# Minibinder mutants against a universal stress protein

The target was a universal stress protein from Candidatus Nitrosotenuis sp., possibly just one domain of it.

Target sequence: MNVKKILVPLDGSNCSKRALNLAISLAKNKDITISGINVLKIPMVYTNKIKKQAKIFSEIIIDDASETAKRNEIPFKTRIISNGYAGKEIVQYAEKNKFDLIIMGSRGPHPIAEMFLGSIANYVVTKSKIPVMIVK

Starting binder sequence: QKKSEKFKEILEKIFKKFLKILKKQFESDEFSSISKLYEKMLERMIENGSSAEDLLVAFIVFLIQIKNILKN

This is the structural model for those sequences.
């Protein structure tokens, strides 16, 4: 497998941070680019002020990942996608942009305690034609 | 304007102190991770001249996130 482009979904959870660290470890001393993606879902019930702050929080999540990649001297690209089901947006983005590997956390920030795989990760594993690595 | 900037500094200190107290009470790795990100968000908003209202709304968003973490 010749991996040059790795996609890492990021949601601020420890699982997603571990996924990023694994991607960085794989990319060290290699010609590999990592892209961090955050899918911002803004419920219709929230006011524009709350939506604005949620977008800023998404920017913080992505910037924190960028700082981690920069400290490790790994080329890092970022993307925030607004409005959409995260699983679908992740798969579509990875396929459209010819990623070789998706590395993602097994669960989001609000895991159901007995669930092995969160709904978004399960969707990505099931629907992706690109190899998916799940990090616990 | 000088009073407004001083008020924002006091508000930031209060938020950071409250976050520190919450971190001690919950001792959750997920809480610690999220609160650290919110501390960065608050610092950036103050540097960018965000209004006091914007800072309060950001704290409300943070409380919503904490509520979701505690629920799970």
């Amino acid at each position: 497998m010749n991996v040059k482009k790795i996609l890492v979904p990021l949601d601020g959870s420890n699982c997603s941070k571990r996924a990023l660290n694994l991607a960085i470890s794989l990319a060290k001393n290699k010609d590999i680019t990592i892209s961090g993606i955050n899918v911002l879902k803004i419920p219709m019930v929230y006011t524009n002020k709350i939506k604005k702050q949620a977008k800023i929080f998404s920017e913080i999540i992505i910037d924190d990942a960028s700082e981690t990649a920069k400290r490790n001297e790994i080329p890092f690209k970022t993307r925030i996608i607004s409005n959409g089901y995260a699983g679908k947006e992740i798969v579509q983005y990875a396929e459209k942009n010819k990623f070789d590997l998706i590395i993602m956390g097994s669960r989001g920030p609000h895991p159901i305690a007995e669930m092995f795989l969160g709904s978004i990760a399960n969707y990505v594993v099931t629907k992706s034609k690109i190899p998916v690595m799940i990090v616990k | 304007q000088k009073k407004s900037e001083k008020f924002k500094e006091i508000l930031e200190k209060i938020f950071k102190k409250f976050l520190k107290i919450l971190k001690k009470q919950f001792e959750s790795d997920e809480f610690s991770s999220i609160s650290k990100l919110y501390e960065k968000m608050l610092e950036r908003m103050i540097e960018n001249g965000s209004s006091a209202e914007d800072l309060l709304v950001a704290f409300i968003v943070f409380l919503i996130q904490i509520k979701n973490i505690l629920k799970n």

All structures and effects were computed, not measured, with each outcome drawn from a comparison of predicted interfaces.

## Mutant 1

Ile14Val in the binder's first helix, with Leu37Asn and Met41Leu in its second, was predicted to be damaging. Neither the starting parent sequence nor the mutant could be placed reliably on the target, so contacts offered no explanation.

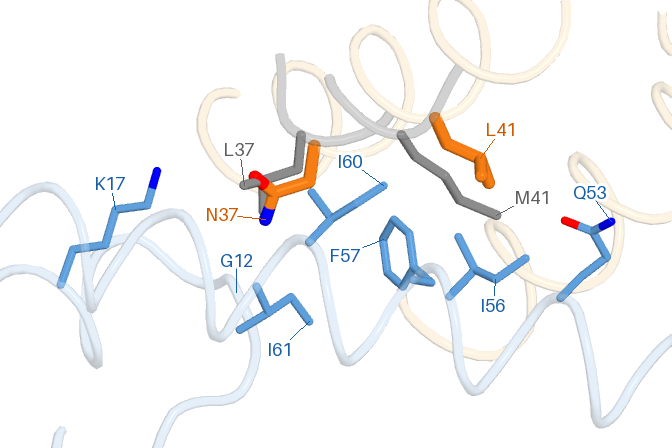
Leu37Asn and Met41Leu near target Gly12, Phe57 and Ile60, with old side chains gray, new ones orange and target residues blue. Throughout, dashed lines are the polar contacts of just the one model drawn; the text goes by what most predictions agree on, which may be fewer bonds.

## Mutant 2

Pairing Glu30Asp, in the loop after the first helix, with Leu37Asn came out behind in the prediction. The binding position remained uncertain. Both mutants so far had replaced hydrophobic Leu37 with a polar amide, though never as the sole change.

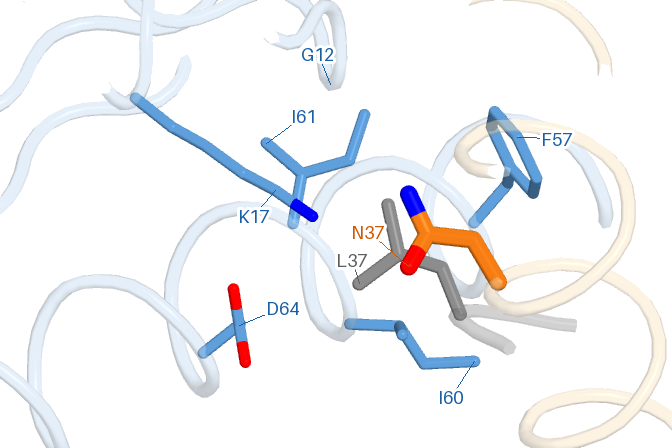
Leu37Asn with target Gly12, Lys17, Phe57 and Asp64.

## Mutant 3

Glu30Asp, Met41Phe and the C-terminal Asn72Glu were predicted to be tolerated, with essentially no net effect. Adding an aromatic ring to the second helix produced no trustworthy complex in this combination, and the parent sequence was kept.

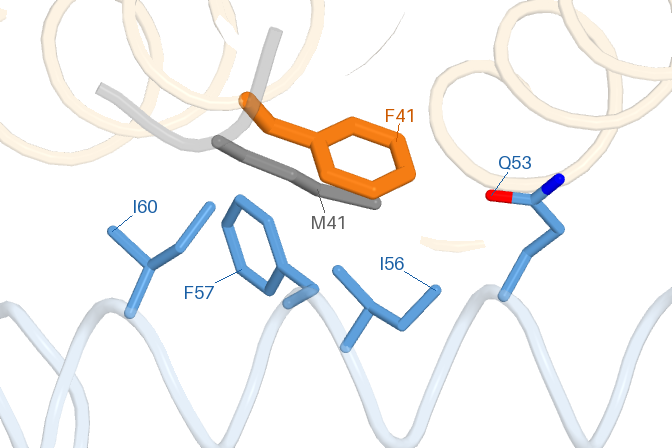
Met41Phe with target Gln53, Ile56, Phe57 and Ile60.

## Mutant 4

The prediction put Glu53Pro and Ala58Pro, both in the third helix, behind the parent sequence. There were no dependable contacts to interpret. Proline lacks the backbone NH used in helical hydrogen bonding, so distortion of the helix was a plausible cause.

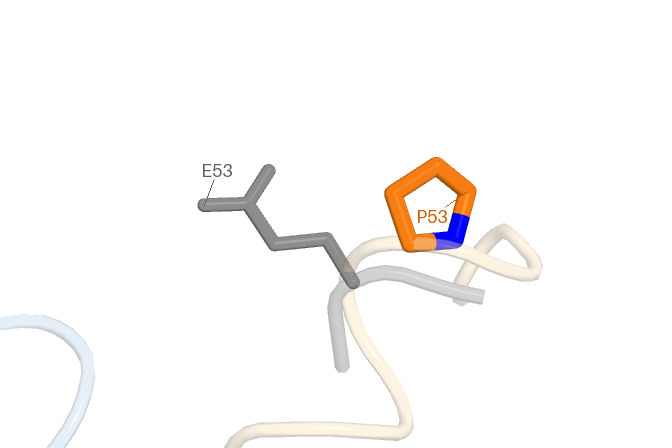
Glu53Pro, with the old binder overlaid on the new pose and no target residue near enough to draw.

## Mutant 5

Glu30Gln with Asn72Asp was predicted to be damaging. The pair removed a negative charge from the loop and added one at the C-terminus, but the docking was too uncertain to show which mattered.

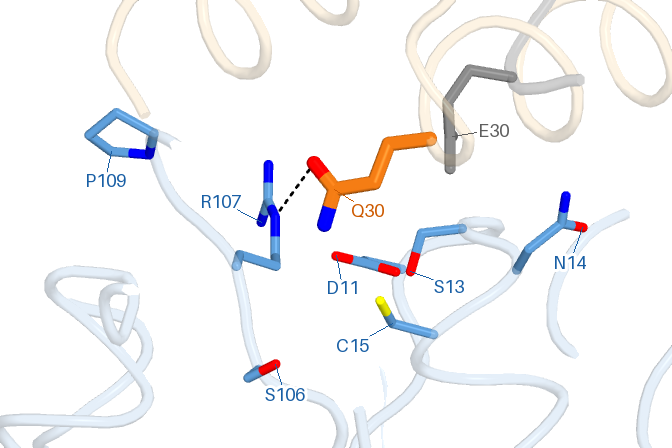
Glu30Gln with target Ser13, Asn14, Cys15 and Pro109.

## Mutant 6

Asp29Ser in the loop, Tyr38Arg in the second helix and Ile69Lys in the third came out behind in the prediction. Charges replaced largely hydrophobic side chains on both helices, which may have weakened packing, though no reliable complex emerged to confirm it.

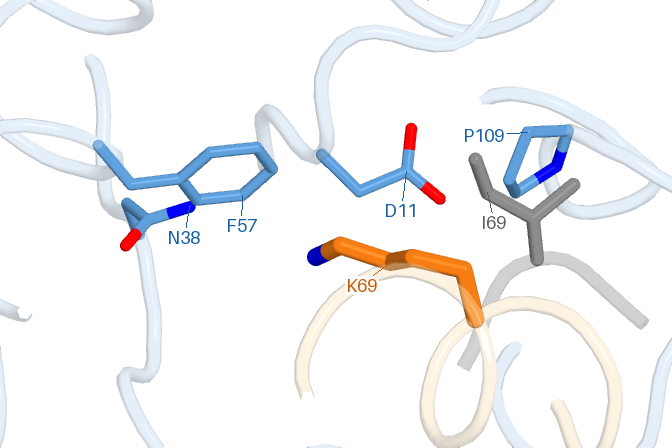
Ile69Lys with target Asp11, Asn38, Phe57 and Pro109, the old binder overlaid on the new pose.

## Mutant 7

Met41Phe with Lys71Asn, near the end of the third helix, was predicted to be advantageous and became the parent sequence. For the first time the binder adopted a credible position. Its Phe41 lay against target Gln53, Ile56, Phe57 and Ile60, a mostly hydrophobic helix face suited to a nonpolar side chain, while its Asn71 only grazed target Ser119.

Met41Phe had brought no gain with different partners in mutant 3, so the ring could not take the credit alone.

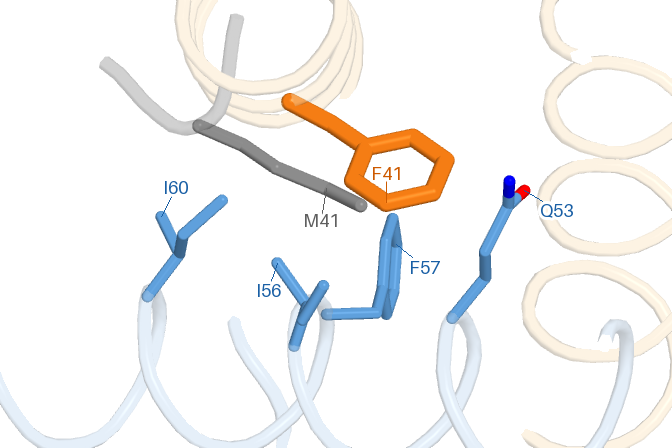
Met41Phe beside target Gln53, Ile56, Phe57 and Ile60.

## Mutant 8

Glu27Tyr in the loop and Lys40Asp in the second helix were tolerated in the prediction, roughly matching the parent sequence, which stayed. Binder Glu27 had touched target Pro111. Tyrosine spread across target Arg107, Pro109, His110 and Pro111, hydrogen bonding to Arg107 and, backbone to backbone, to Pro109.

Binder Asp40 still touched target Ile60 but lost the lysine's salt bridge to target Asp64. The gain and loss may have cancelled.

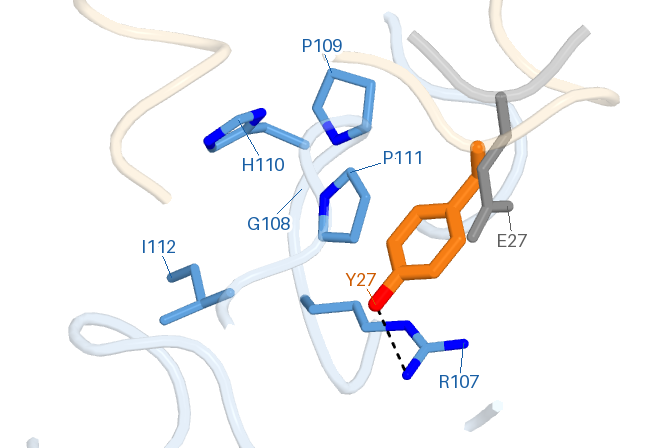
Glu27Tyr with target Arg107, Pro109, His110 and Pro111.

## Mutant 9

Leu37Tyr, with Val57Leu and Asn68Gln in the third helix, came out ahead in the prediction, and all three were carried forward. Binder Tyr37 kept the leucine's contacts with target Phe57, Ile60 and Ile61, reached target Gly12 and Lys17, and hydrogen bonded to target Asp64. A ring tipped with a hydroxyl seemed well suited to this hydrophobic patch with an acidic edge.

Binder residue 57 moved from target Ile50 and Gln53 to Lys49. Binder Gln68 retained a hydrogen bond to the backbone of target Lys41 and added packing there. No mutation's share was isolated.

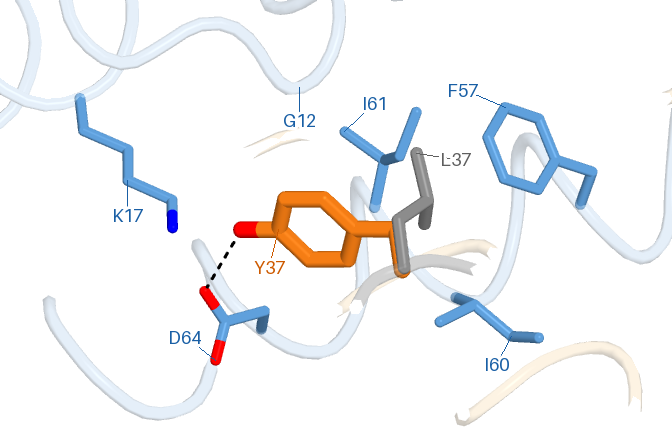
Leu37Tyr with target Gly12, Phe57, Ile60, Ile61 and Asp64.

## Mutant 10

Ser33Ile in the second helix and Gln65Ala in the third were predicted to be advantageous, giving a new parent sequence. Binder Ser33 had hydrogen bonded to target Asn14, Lys17 and the Gly12 backbone. Isoleucine gave up these bonds but still rested on target Asn14 and Lys17.

Binder Ala65 maintained contact with target Phe57, and binder Leu57 and Ile60 gained packing on target Ile50. The smaller residue at 65 may have let the third helix settle more snugly.

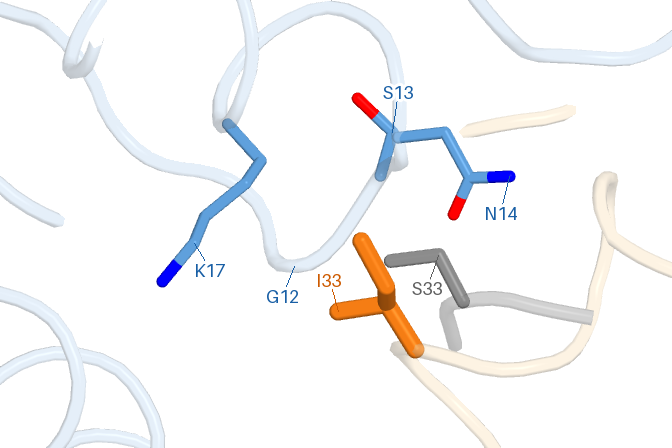
Ser33Ile with target Gly12, Ser13, Asn14 and Lys17.

## Mutant 11

The prediction placed Phe41Leu and Met45Leu in the second helix, with Leu56Ala in the third, ahead, and the parent sequence took on all three. Binder Leu41 dropped the contact with target Gln53 but still covered target Ile56, Phe57 and Ile60, so this patch evidently did not require a ring.

Binder Leu45 met target Gln53 as methionine had, and position 56 made no lasting contact in either form. Binder Phe26 gained target Pro111, but these modest shifts did not clearly explain the improvement.

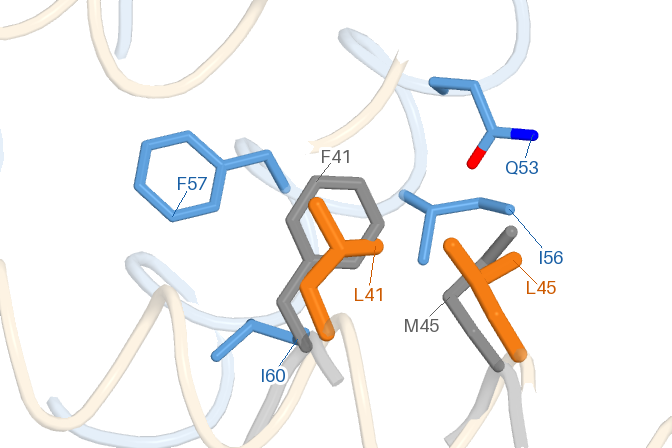
Phe41Leu and Met45Leu with target Gln53, Ile56, Phe57 and Ile60.

## Mutant 12

Glu53Asp and Leu70His, both in the third helix, were predicted to be severely damaging. Binder Glu53 had formed a salt bridge with target Lys49, which aspartate, with the same charge but shorter reach, did not keep. Neither residue at binder position 70 held a persistent target contact, although histidine might have upset the binder's own packing. Farther away, binder Ser32 and Ile33 lost hydrogen bonds to target Asn14.

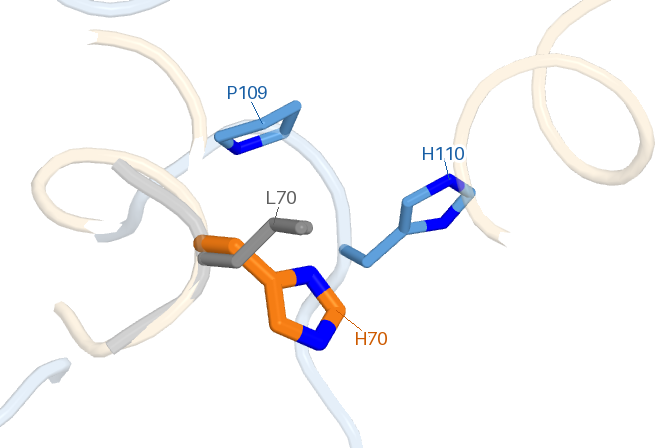
Leu70His with target Pro109 and His110.

## Mutant 13

Asp29Glu in the loop, Ile34Arg in the second helix and Ile60Gln in the third came out far behind in the prediction, and the binder no longer docked convincingly. In the parent sequence, binder Asp29 had bonded through its backbone to target Asn14. Binder Ile34 had packed against target Gly12 and Phe57, and binder Ile60 against target Tyr46 and Ile50. A long, charged arginine beside Phe57 was a likely liability, but the mutations could not be separated.

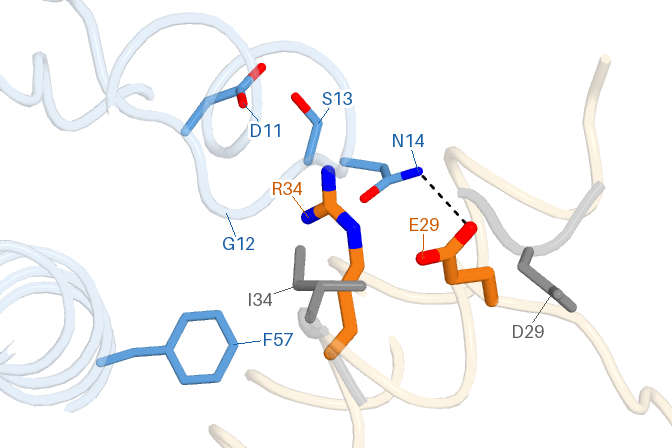
Ile34Arg and Asp29Glu with target Gly12, Asn14 and Phe57.

## Mutant 14

Heavy damage was predicted for Glu30Tyr, Ala65Leu and Asn72Gln. Binder Glu30 had hydrogen bonded to the backbone of target Asn14 and Cys15 and formed a salt bridge with target Arg18. Tyrosine lost this network and merely rested on target Gly12 and Pro109.

Binder Leu65 extended beyond target Phe57 to Leu40 and Ala54, while binder Gln72 lost the asparagine's hydrogen bond to the backbone of target Ile120. The whole binder shifted, perhaps because it had both lost polar anchors and gained bulk.

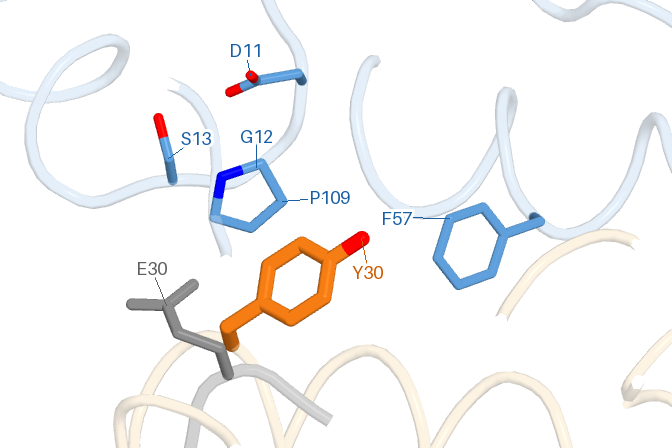
Glu30Tyr with target Gly12, Ser13 and Pro109, the old binder overlaid on the new pose.

## Mutant 15

Ala65Val with Gln68Leu also fell far behind in the prediction. Binder Gln68 had hydrogen bonded to the backbone of target Val39 and Lys41. Leucine packed against target Leu40, Ile42 and Pro43 but could not satisfy those polar backbone groups.

Binder Val65 added target Leu40 and Ala54, as leucine had. In both mutants, binder Asp29 and Ser32 lost their bonds to target Asn14, suggesting that extra hydrophobic contact here came at a cost elsewhere.

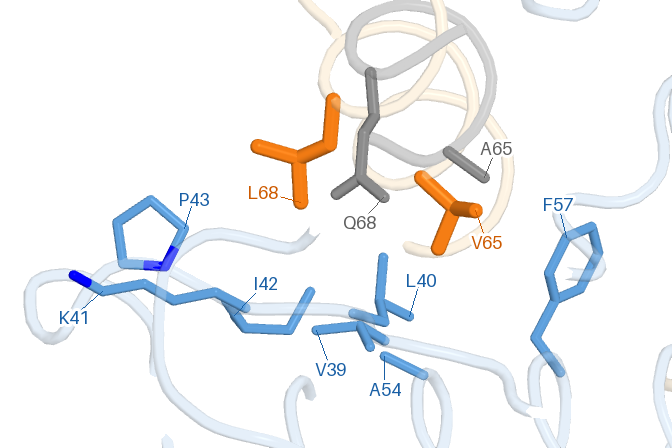
Gln68Leu and Ala65Val with target Val39, Leu40, Lys41, Ala54 and Phe57.

## Mutant 16

Ala58Ser and Ile60Thr, in the third helix, were predicted to be advantageous and entered the parent sequence. Binder Ala58 had made no consistent target contact, whereas Ser58 hydrogen bonded to target Gln53. That bond used the serine's backbone, so it probably reflected a small repositioning. Binder Thr60, branched like isoleucine but smaller, preserved the packing against target Tyr46 and Ile50.

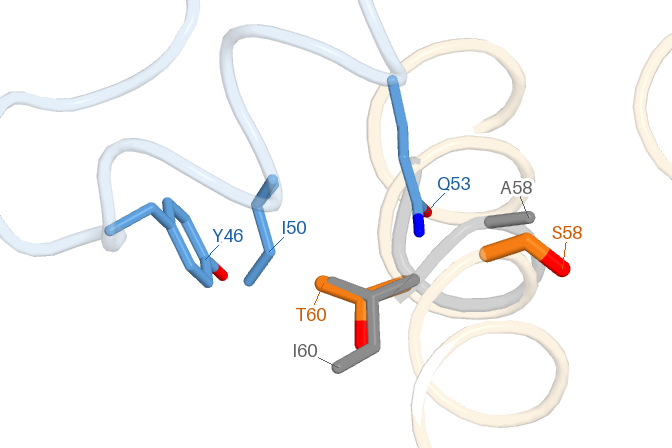
Ile60Thr and Ala58Ser with target Tyr46, Ile50 and Gln53.

## Mutant 17

Asp29Glu with Tyr38Phe came out behind in the prediction. Binder residue 29 kept its backbone bond to target Asn14, and residue 38 only brushed target Phe57 in either form. The losses appeared at neighbouring binder Glu30, which gave up its hydrogen bonds to target Asn14 and Cys15, hinting at a disturbed loop.

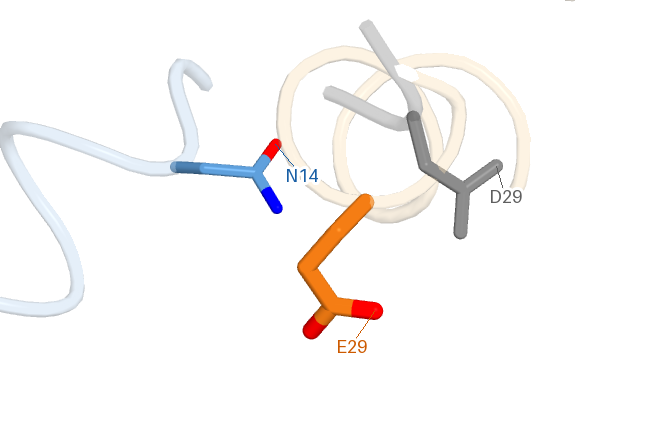
Asp29Glu with target Asn14, the old binder overlaid on the new pose.

## The best design

Mutant 16 was the best overall, with a confidently predicted interface, and came out far ahead of the start. It carried Ser33Ile, Leu37Tyr, Met41Leu, Met45Leu, Leu56Ala, Val57Leu, Ala58Ser, Ile60Thr, Gln65Ala, Asn68Gln and Lys71Asn.

Final binder sequence: QKKSEKFKEILEKIFKKFLKILKKQFESDEFSIISKYYEKLLERLIENGSSAEDLALSFTVFLIAIKQILNN

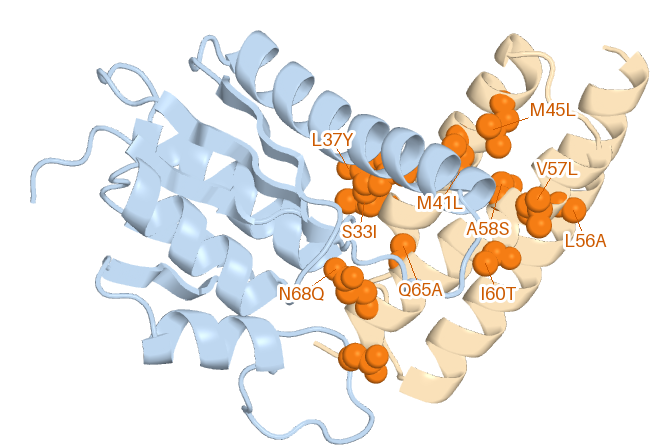
The whole final complex, with the target pale blue, the binder pale orange and side chains that differ from the start as orange spheres.

## What this target wants from a binder

The predictions favored nonpolar cover for the target helix bearing Ile56, Phe57, Ile60 and Ile61. Binder Ile34, Leu41 and Ala65 supplied it, along with Tyr37, whose hydroxyl also reached target Asp64. Binder Thr60, Val61 and Ile64 extended the packing toward target Ile42, Tyr46 and Ile50, and binder Phe26 and Phe31 lay against target Pro109.

Around this core, the predictions favored well-placed polar groups. Binder residues 29 to 33 held target Asn14 and Cys15, largely through backbone bonds. Binder Glu30, Arg44 and Asp54 paired with target Arg18, Asp63 and Lys49, respectively. Amides at binder positions 68 and 72 bonded to the target backbone at Val39 and Ile120.

Since mutations always came in groups, the cautions remained inferences. The predictions disfavored combinations that put proline in the third helix, arginine at binder position 34, asparagine at 37, or valine or leucine at 65. They also went against those that lengthened binder Asp29, shortened Glu53, or traded the hydrogen bonds of Glu30 or Gln68 for hydrophobic bulk.